# Shaping a nanobody against a DUF1735 protein

The target is a DUF1735 domain-containing protein from Bacteroidota, and the sequence used here may be just one domain of it. The site in question combines strands and loops, with a mix of hydrophobic, polar and charged side chains.

Target sequence: MAITLWSACKKDYPVDEDGLLITSRTECYVSNFELLGTDYVTVRTKAAVIDTLAQTIRVEVFNGTDLKNLYPQFSLITDAKLDPKIVGKVDFSNLASPKVWTVVSGNRQVRKPYTVYITVQPR

Starting binder, a 124-residue nanobody: QVQLQESGGGLVQPGGSLRLSCAASGFTFSDYSMSWVRQAPGEGREWVSDIRYDGSSIFYADSVKGRFTIARDNVKNTLYLLMDSLKSDDTAVYYCARIRRGRSPRHLSSIDHWGQGTQVTVSS

Structure prediction before any mutation:
């Protein structure tokens, strides 16, 4: 005889205010970070260095990059979301004041801020 | 009413580049994940790429990884597909598509609205 407890635990994930499923996942990290210019070509000289313990993202961009008109793209762990939402271009020109985005876990209970540090490749 | 209007298709030589745009209207664009889907002559529709409403997750089909870039501008309500290193196998009608809220990406059944499509032809 199958135990009905089996089926009751798997079916009814509510949605959050953004229409995204709320799940049981607690993982809360960034797996990749891309920066695109206005031509939608990467401005990174190499892959971003992501430290999930320190909650930092370090990105080197080409010399001459227009830092005021960049499109950041986060790749997040399954079911996580980003707060605040990215609406369009982001101005990274103030390198002394790094920007912060918070990763919110699939269960919406874990919040981890990630600080993005941009450096410009030397000439 | 929801409208999705693609543009930027055309004829291009192998190794060439094109930039597709999709103008969205009739809904709050920034609330919806979006997709590009293509249909080659005589084939079914093939999923190409998804971008989450907030830019937080981006996915590519293996056949286009490293060559195609999806982007969105939620101020201009526009979805983009930058296509580089084009090959003859990329010849297709490319559709802009809206993903129903709360649905999984990468599945055509998750799409609730389609654009009219724009033809991309890669030929020498």
């Amino acid at each position: 005889m199958a135990i009905t407890l089996w089926s009751a635990c798997k079916k009814d994930y509510p949605v959050d205010e953004d229409g995204l499923l709320i799940t049981s996942r607690t993982e809360c990290y960034v797996s990749n970070f891309e920066l695109l210019g206005t031509d939608y070509v990467t401005v990174r000289t190499k892959a971003a260095v992501i430290d999930t313990l320190a909650q930092t993202i370090r990105v080197e961009v080409f010399n001459g990059t227009d830092l005021k008109n960049l499109y950041p793209q986060f790749s997040l762990i399954t079911d996580a979301k980003l707060d605040p939402k990215i609406v369009g271009k982001v101005d990274f020109s103030n390198l002394a004041s790094p920007k912060v985005w918070t990763v919110v876990s699939g269960n919406r209970q874990v919040r981890k801020p990630y600080t993005v540090y941009i450096t410009v490749q030397p000439r | 009413q929801v409208q999705l209007q693609e543009s930027g298709g055309g004829l291009v030589q192998p190794g060439g580049s094109l930039r597709l745009s999709c103008a969205a209207s009739g809904f709050t664009f920034s609330d919806y994940s979006m997709s590009w889907v293509r249909q080659a002559p005589g084939e079914g529709r093939e999923w190409v790429s998804d971008i989450r409403y907030d830019g937080s997750s981006i996915f590519y089909a293996d056949s286009v990884k490293g060559r195609f870039t999806i982007a969105r501008d939620n101020v201009k309500n526009t979805l983009y597909l930058l296509m580089d290193s084009l090959k003859s196998d990329d010849t297709a009608v490319y559709y802009c598509a809206r993903i129903r809220r709360g649905r999984s990406p990468r599945h055509l059944s998750s799409i609730d609205h389609w654009g009219q499509g724009t033809q991309v032809t890669v030929s020498s």

Every structure and binding effect below is computed, not measured. Residues are numbered sequentially along each chain, without an antibody scheme. Each mutant is built on the best design so far, called the working design.

## The binding loops

The starting nanobody has no reliable modelled position on the target, so its three binding loops, CDR1 to CDR3, have no contacts we can assign. The first mutant changes S to T at position 30, S to L at 56, I to S at 58 and G to N at 102. Carrying these, the binder is predicted to bind worse than the working design. Its position stays uncertain.

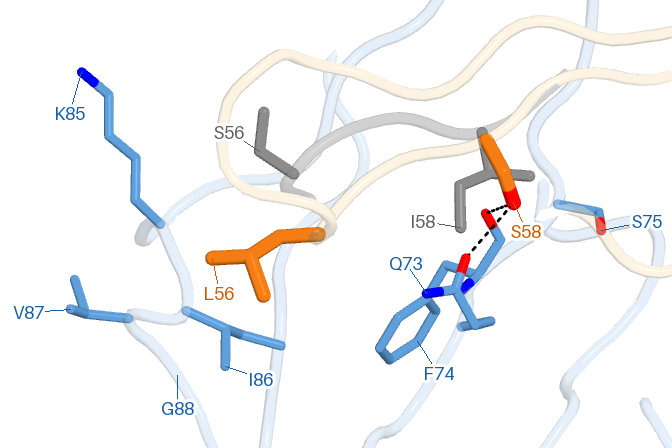
S to L at 56 and I to S at 58 near target Q73, F74, S75 and I86, with the old binder laid onto the new pose, old side chains gray, new ones orange and target residues blue. These views use one predicted model apiece and draw its polar contacts as dashes; the text counts only contacts that most of the models share.

Next is R to G at position 101, in CDR3. Predicted binding goes down against the working design. Glycine removes a charge and loosens the backbone, but no dependable contacts show whether either matters.

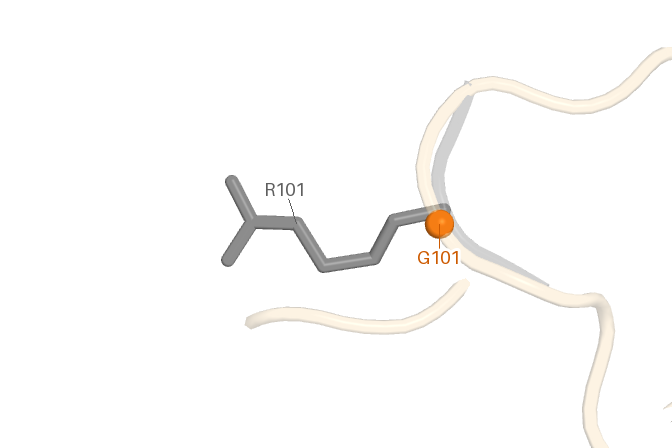
R to G at 101, with the old binder laid onto the new pose and no target residue close enough to draw.

For Y to W at position 53, in CDR2, the computed interface is likely worse than the working design's. The binder remains unsettled with the larger ring.

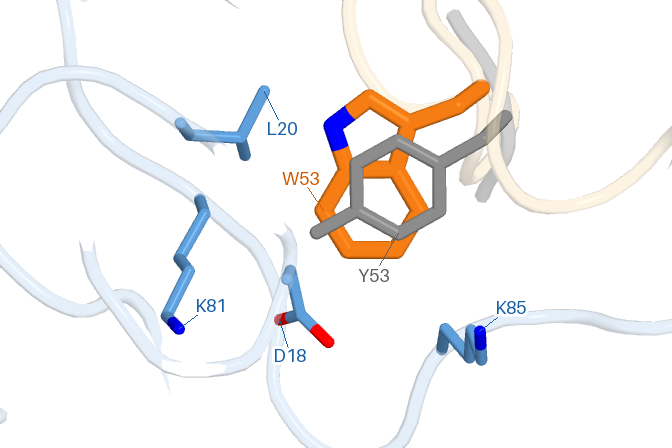
Y to W at 53, with target D18, L20, K81 and K85.

## Along CDR2

With S to M at position 56 alone, the complex is expected to hold less tightly than the working design's. Extra bulk may be unwelcome here, though there is no trustworthy pose to check.

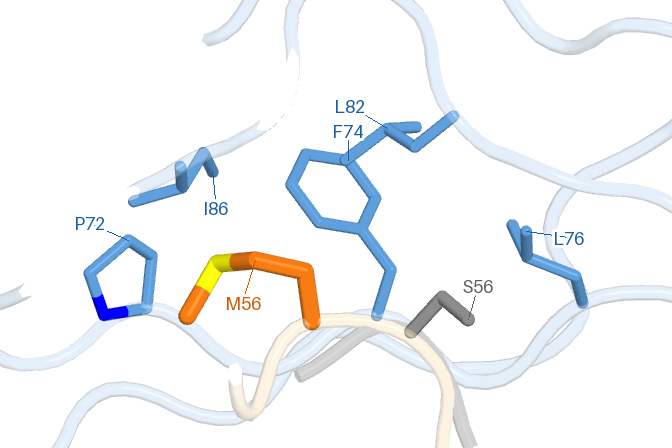
S to M at 56, with target P72, F74, L76, L82 and I86.

Carrying I to V at position 51, S to F at 56, S to G at 57 and G to D at 102, the binder is modelled to bind worse than the working design. Its placement is again unclear, leaving the loss unexplained.

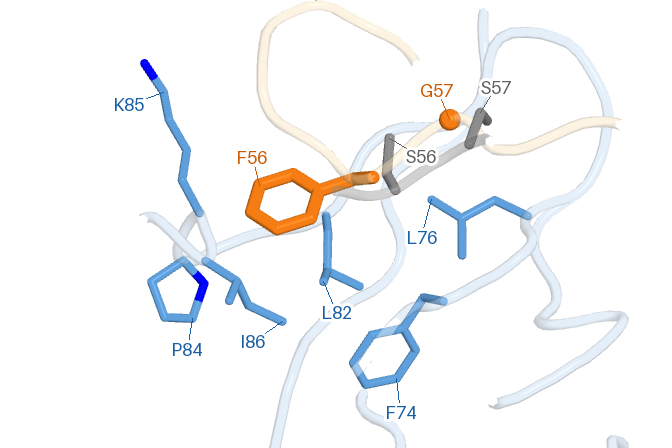
S to F at 56 and S to G at 57, with target F74, L76, L82 and I86.

Another mutant pairs S to D at position 30 with S to F at 56. Predicted binding falls, still without a definite pose. Every larger residue at 56 has so far come with a loss, although only methionine was tried alone.

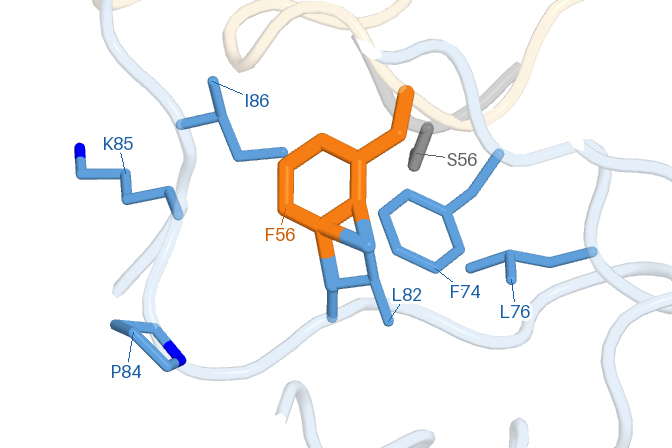
S to F at 56, with target F74, L76, L82 and I86.

Still on the starting sequence, the next changes are S to I at position 57 and I to T at 58. The computed interface is likely far better, and this mutant becomes the working design.

A clear pose now appears. The binder's I57 rests against target L76 and L82. Its T58 lies against target Q73, makes a backbone-to-backbone hydrogen bond with F74, and bonds to S75 through both backbone and side chain. CDR2 seems to line up along a target strand, with one side chain covering a hydrophobic patch and the next meeting a polar partner. The changes arrive together, so they share the credit.

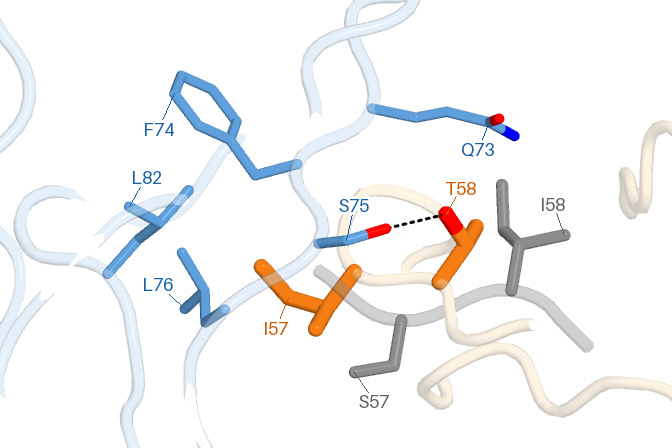
S to I at 57 and I to T at 58, with target Q73, F74, S75, L76 and L82.

In this pose, the binder's S56 pairs its backbone with target F74 and sits against I86, while its F59 grazes target S75 and L76. With S to E at position 56 and F to L at 59, the complex is predicted to hold far less tightly. The defined pose disappears. A long, charged glutamate may fit badly beside target I86, though the change at 59 could contribute.

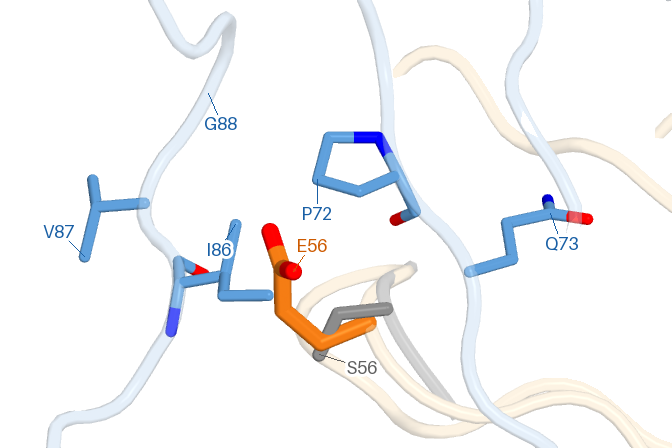
S to E at 56, with the mutant laid onto the earlier pose near target P72, Q73 and I86.

The next mutant changes only T to S at position 58, removing a methyl group from the residue that meets target Q73, F74 and S75. Carrying serine, the binder is expected to bind far worse than the working design.

The backbone bonds at 58 survive, but the side chain stops packing against target Q73 and hydrogen-bonds to it in place of S75. Binder R19 also loses its bond to the backbone of target D39. Threonine's methyl probably both supplies packing and helps aim the hydroxyl.

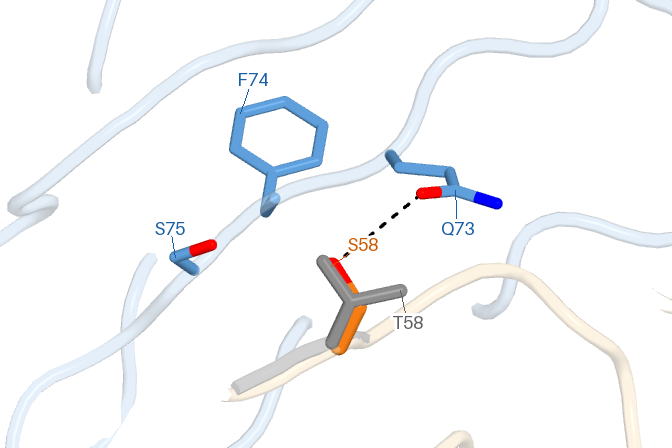
T to S at 58, with target Q73, F74 and S75.

## CDR3 and the target's loops

In CDR3, G102 brushes target V15, G19 and L21, and S104 skims target L21 and D79. Binder L108 and S109 make no lasting contact. The changes are G to N at position 102, S to Y at 104, L to V at 108 and S to Y at 109. Predicted binding drops against the working design.

The new Y104 presses against target C9 and bonds to its backbone, but the pose shifts. Binder R19 loses its bond to target D39, and binder R52 its packing against target L20. The new contact may cost more than it brings.

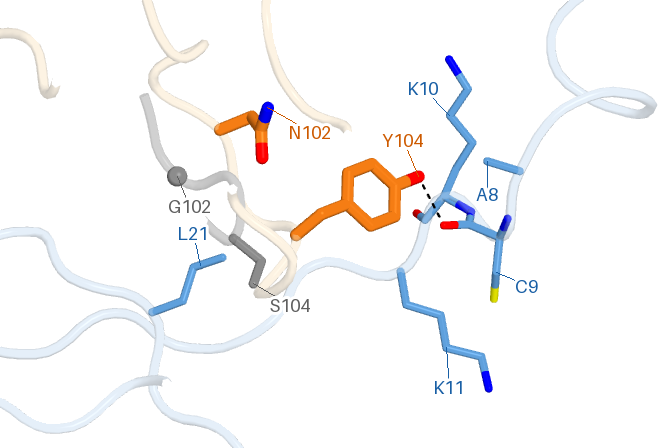
S to Y at 104 and G to N at 102 near target C9, K10, K11 and L21, with the old binder laid onto the new pose.

The binder's R100 has only a glancing contact with target D12. For R to P at position 100, the modelled interface is likely better than the working design's, and the change is kept.

Proline makes no stable contact itself. However, binder R101 gains a hydrogen bond to the backbone of target D18, and binder G102 pairs backbones with target G19. Proline restricts the chain, so it plausibly holds its neighbours in a shape that suits this target loop.

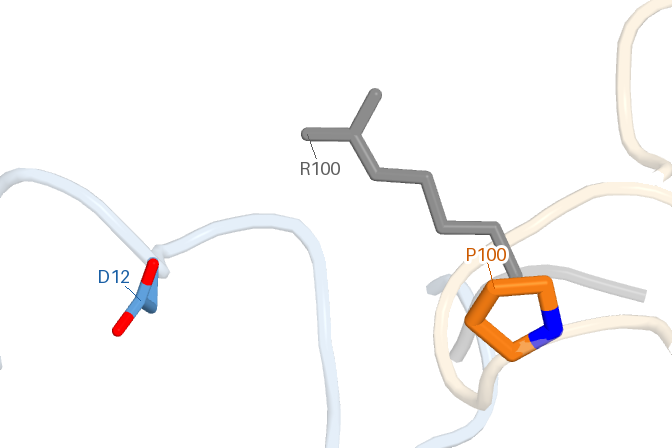
R to P at 100, with target D12.

The binder's Y53 bonds to the backbone of target D18 and leans on L20. Its G55 and R103 lightly touch target Q73 and L21, respectively, and G102 has its new backbone bond. With Y to K at position 53, G to P at 55, G to R at 102 and R to F at 103, the complex is predicted to hold less tightly.

K53 keeps the bond to target D18 but gives up L20. Binder F103, F59 and R106 gain contacts with target L21, L76 and T78, respectively. Yet the bonds that came with P100 vanish, as does one from binder D73 to target Y40. Those losses may outweigh the gains.

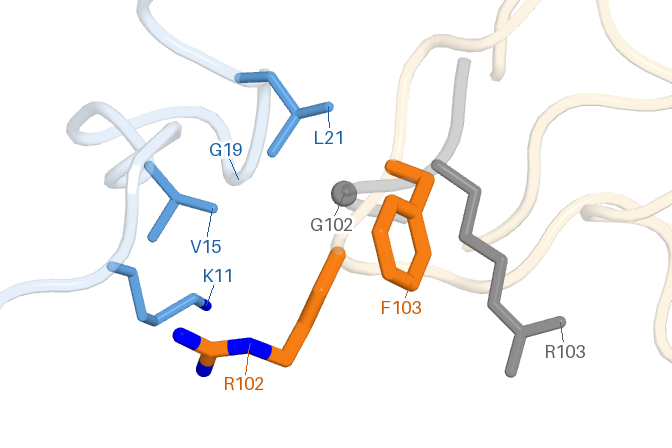
G to R at 102 and R to F at 103, with target K11, V15, G19 and L21.

## Across CDR2 and CDR3

The binder's R52 lies against target L20 and bonds to the backbone of A80. Its S56 and I57 meet target F74, I86, L76 and L82, while its R106 just reaches target L76 and T78. Carrying R to I at position 52, S to Y at 56, I to W at 57 and R to L at 106, the binder is computed to bind far worse than the working design.

It can no longer be placed reliably. Large aromatics may crowd the target strand, and isoleucine cannot make arginine's side-chain hydrogen bond, but these effects cannot be separated.

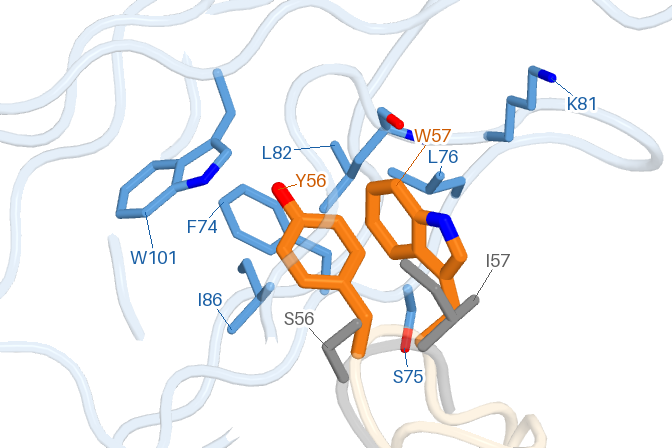
I to W at 57 and S to Y at 56, with the mutant laid onto the earlier pose near target F74, L76, L82 and I86.

Next come D to N at position 31, Y to S at 53, S to A at 56 and P to F at 105. Beforehand, binder D31 and P105 have no steady partners, Y53 engages target D18 and L20, and S56 engages target F74 and I86. Predicted binding goes up, and all four changes join the working design.

A56 keeps serine's contacts, suggesting the hydroxyl is dispensable. S53 is out of contact and binder R101 loses its bond to target D18, but F105 now covers target L20. That leucine trades one aromatic partner for another, which may help, though no single change can claim the gain.

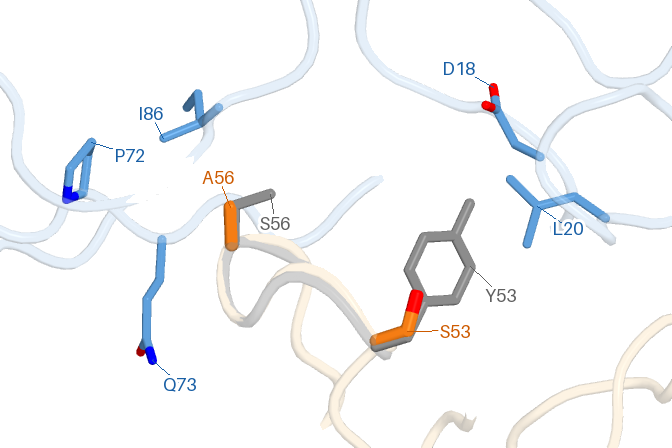
S to A at 56 and Y to S at 53, with target D18, L20, P72, Q73 and I86.

The binder's T58 still engages target Q73, F74 and S75, and its R101 rests on target G19. For T to I at position 58 with R to G at 101, the computed interface is likely worse than the working design's.

I58 retains the packing and backbone bonds but has no hydroxyl for target S75. G101 hardly reaches target G19, and binder F105 comes off target L20. Either the missing bond or a looser CDR3 could be responsible.

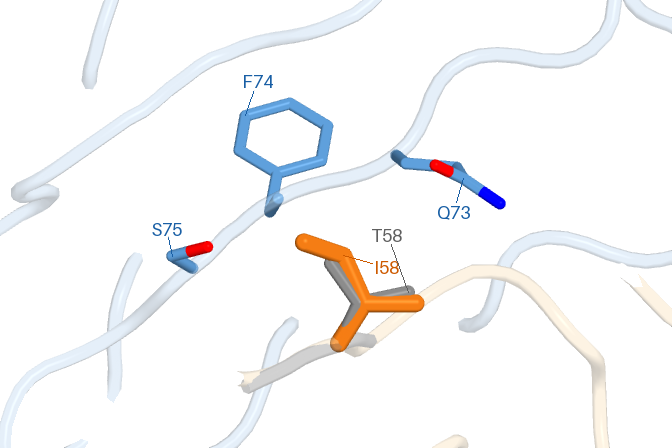
T to I at 58, with target Q73, F74 and S75.

The binder's I57 covers target L76 and L82, and its F105 covers target L20. With I to S at position 57 and F to A at 105, the complex is expected to hold less tightly than the working design's.

S57 only skims its patch, A105 makes no persistent contact, and binder R101 stops packing against target G19. Binder F59 and R106 pick up target L76 and T78, apparently too little to replace the lost hydrophobic contact.

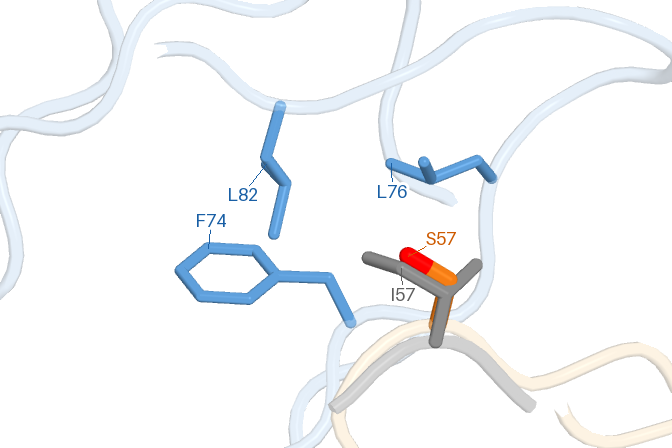
I to S at 57, with target F74, L76 and L82.

## The whole interface

The best design carries D to N at position 31, Y to S at 53, S to A at 56, S to I at 57, I to T at 58, R to P at 100 and P to F at 105. It is predicted to bind far better than the start, with a confidently modelled interface.

Final sequence: QVQLQESGGGLVQPGGSLRLSCAASGFTFSNYSMSWVRQAPGEGREWVSDIRSDGAITFYADSVKGRFTIARDNVKNTLYLLMDSLKSDDTAVYYCARIPRGRSFRHLSSIDHWGQGTQVTVSS

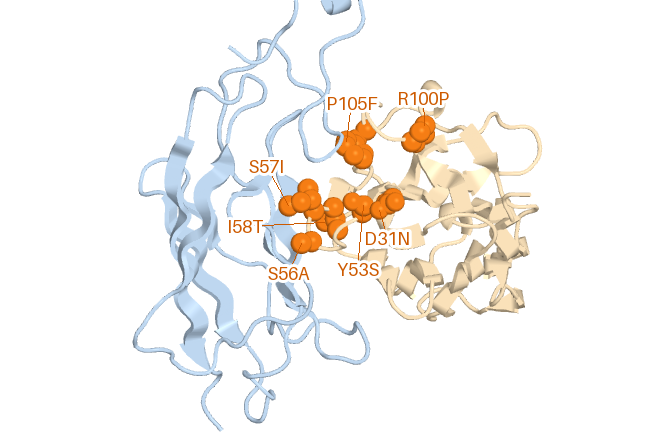
The final complex, with the target pale blue, the binder pale orange and side chains that differ from the start as orange spheres.

The predictions favor a CDR2 that pairs its backbone with the target strand at F74 and S75. That goes with a small residue at binder position 56, an aliphatic one at 57 for target L76 and L82, and threonine at 58 for both packing and hydrogen bonding.

At the target's loop, they favor binder R52 and an aromatic at 105 against L20, with P100 apparently positioning R101 and G102 against target G19. The unchanged framework contributes too: binder A71, D73 and Y80 meet target Y40, while binder R19, T69, I70 and L82 reach target D39, L36, Q73 and V41, respectively.

The predictions argue against serine at binder position 58 and, less directly, against bulk at 56, replacing R101 or G102, and adding peripheral contacts at the expense of established ones.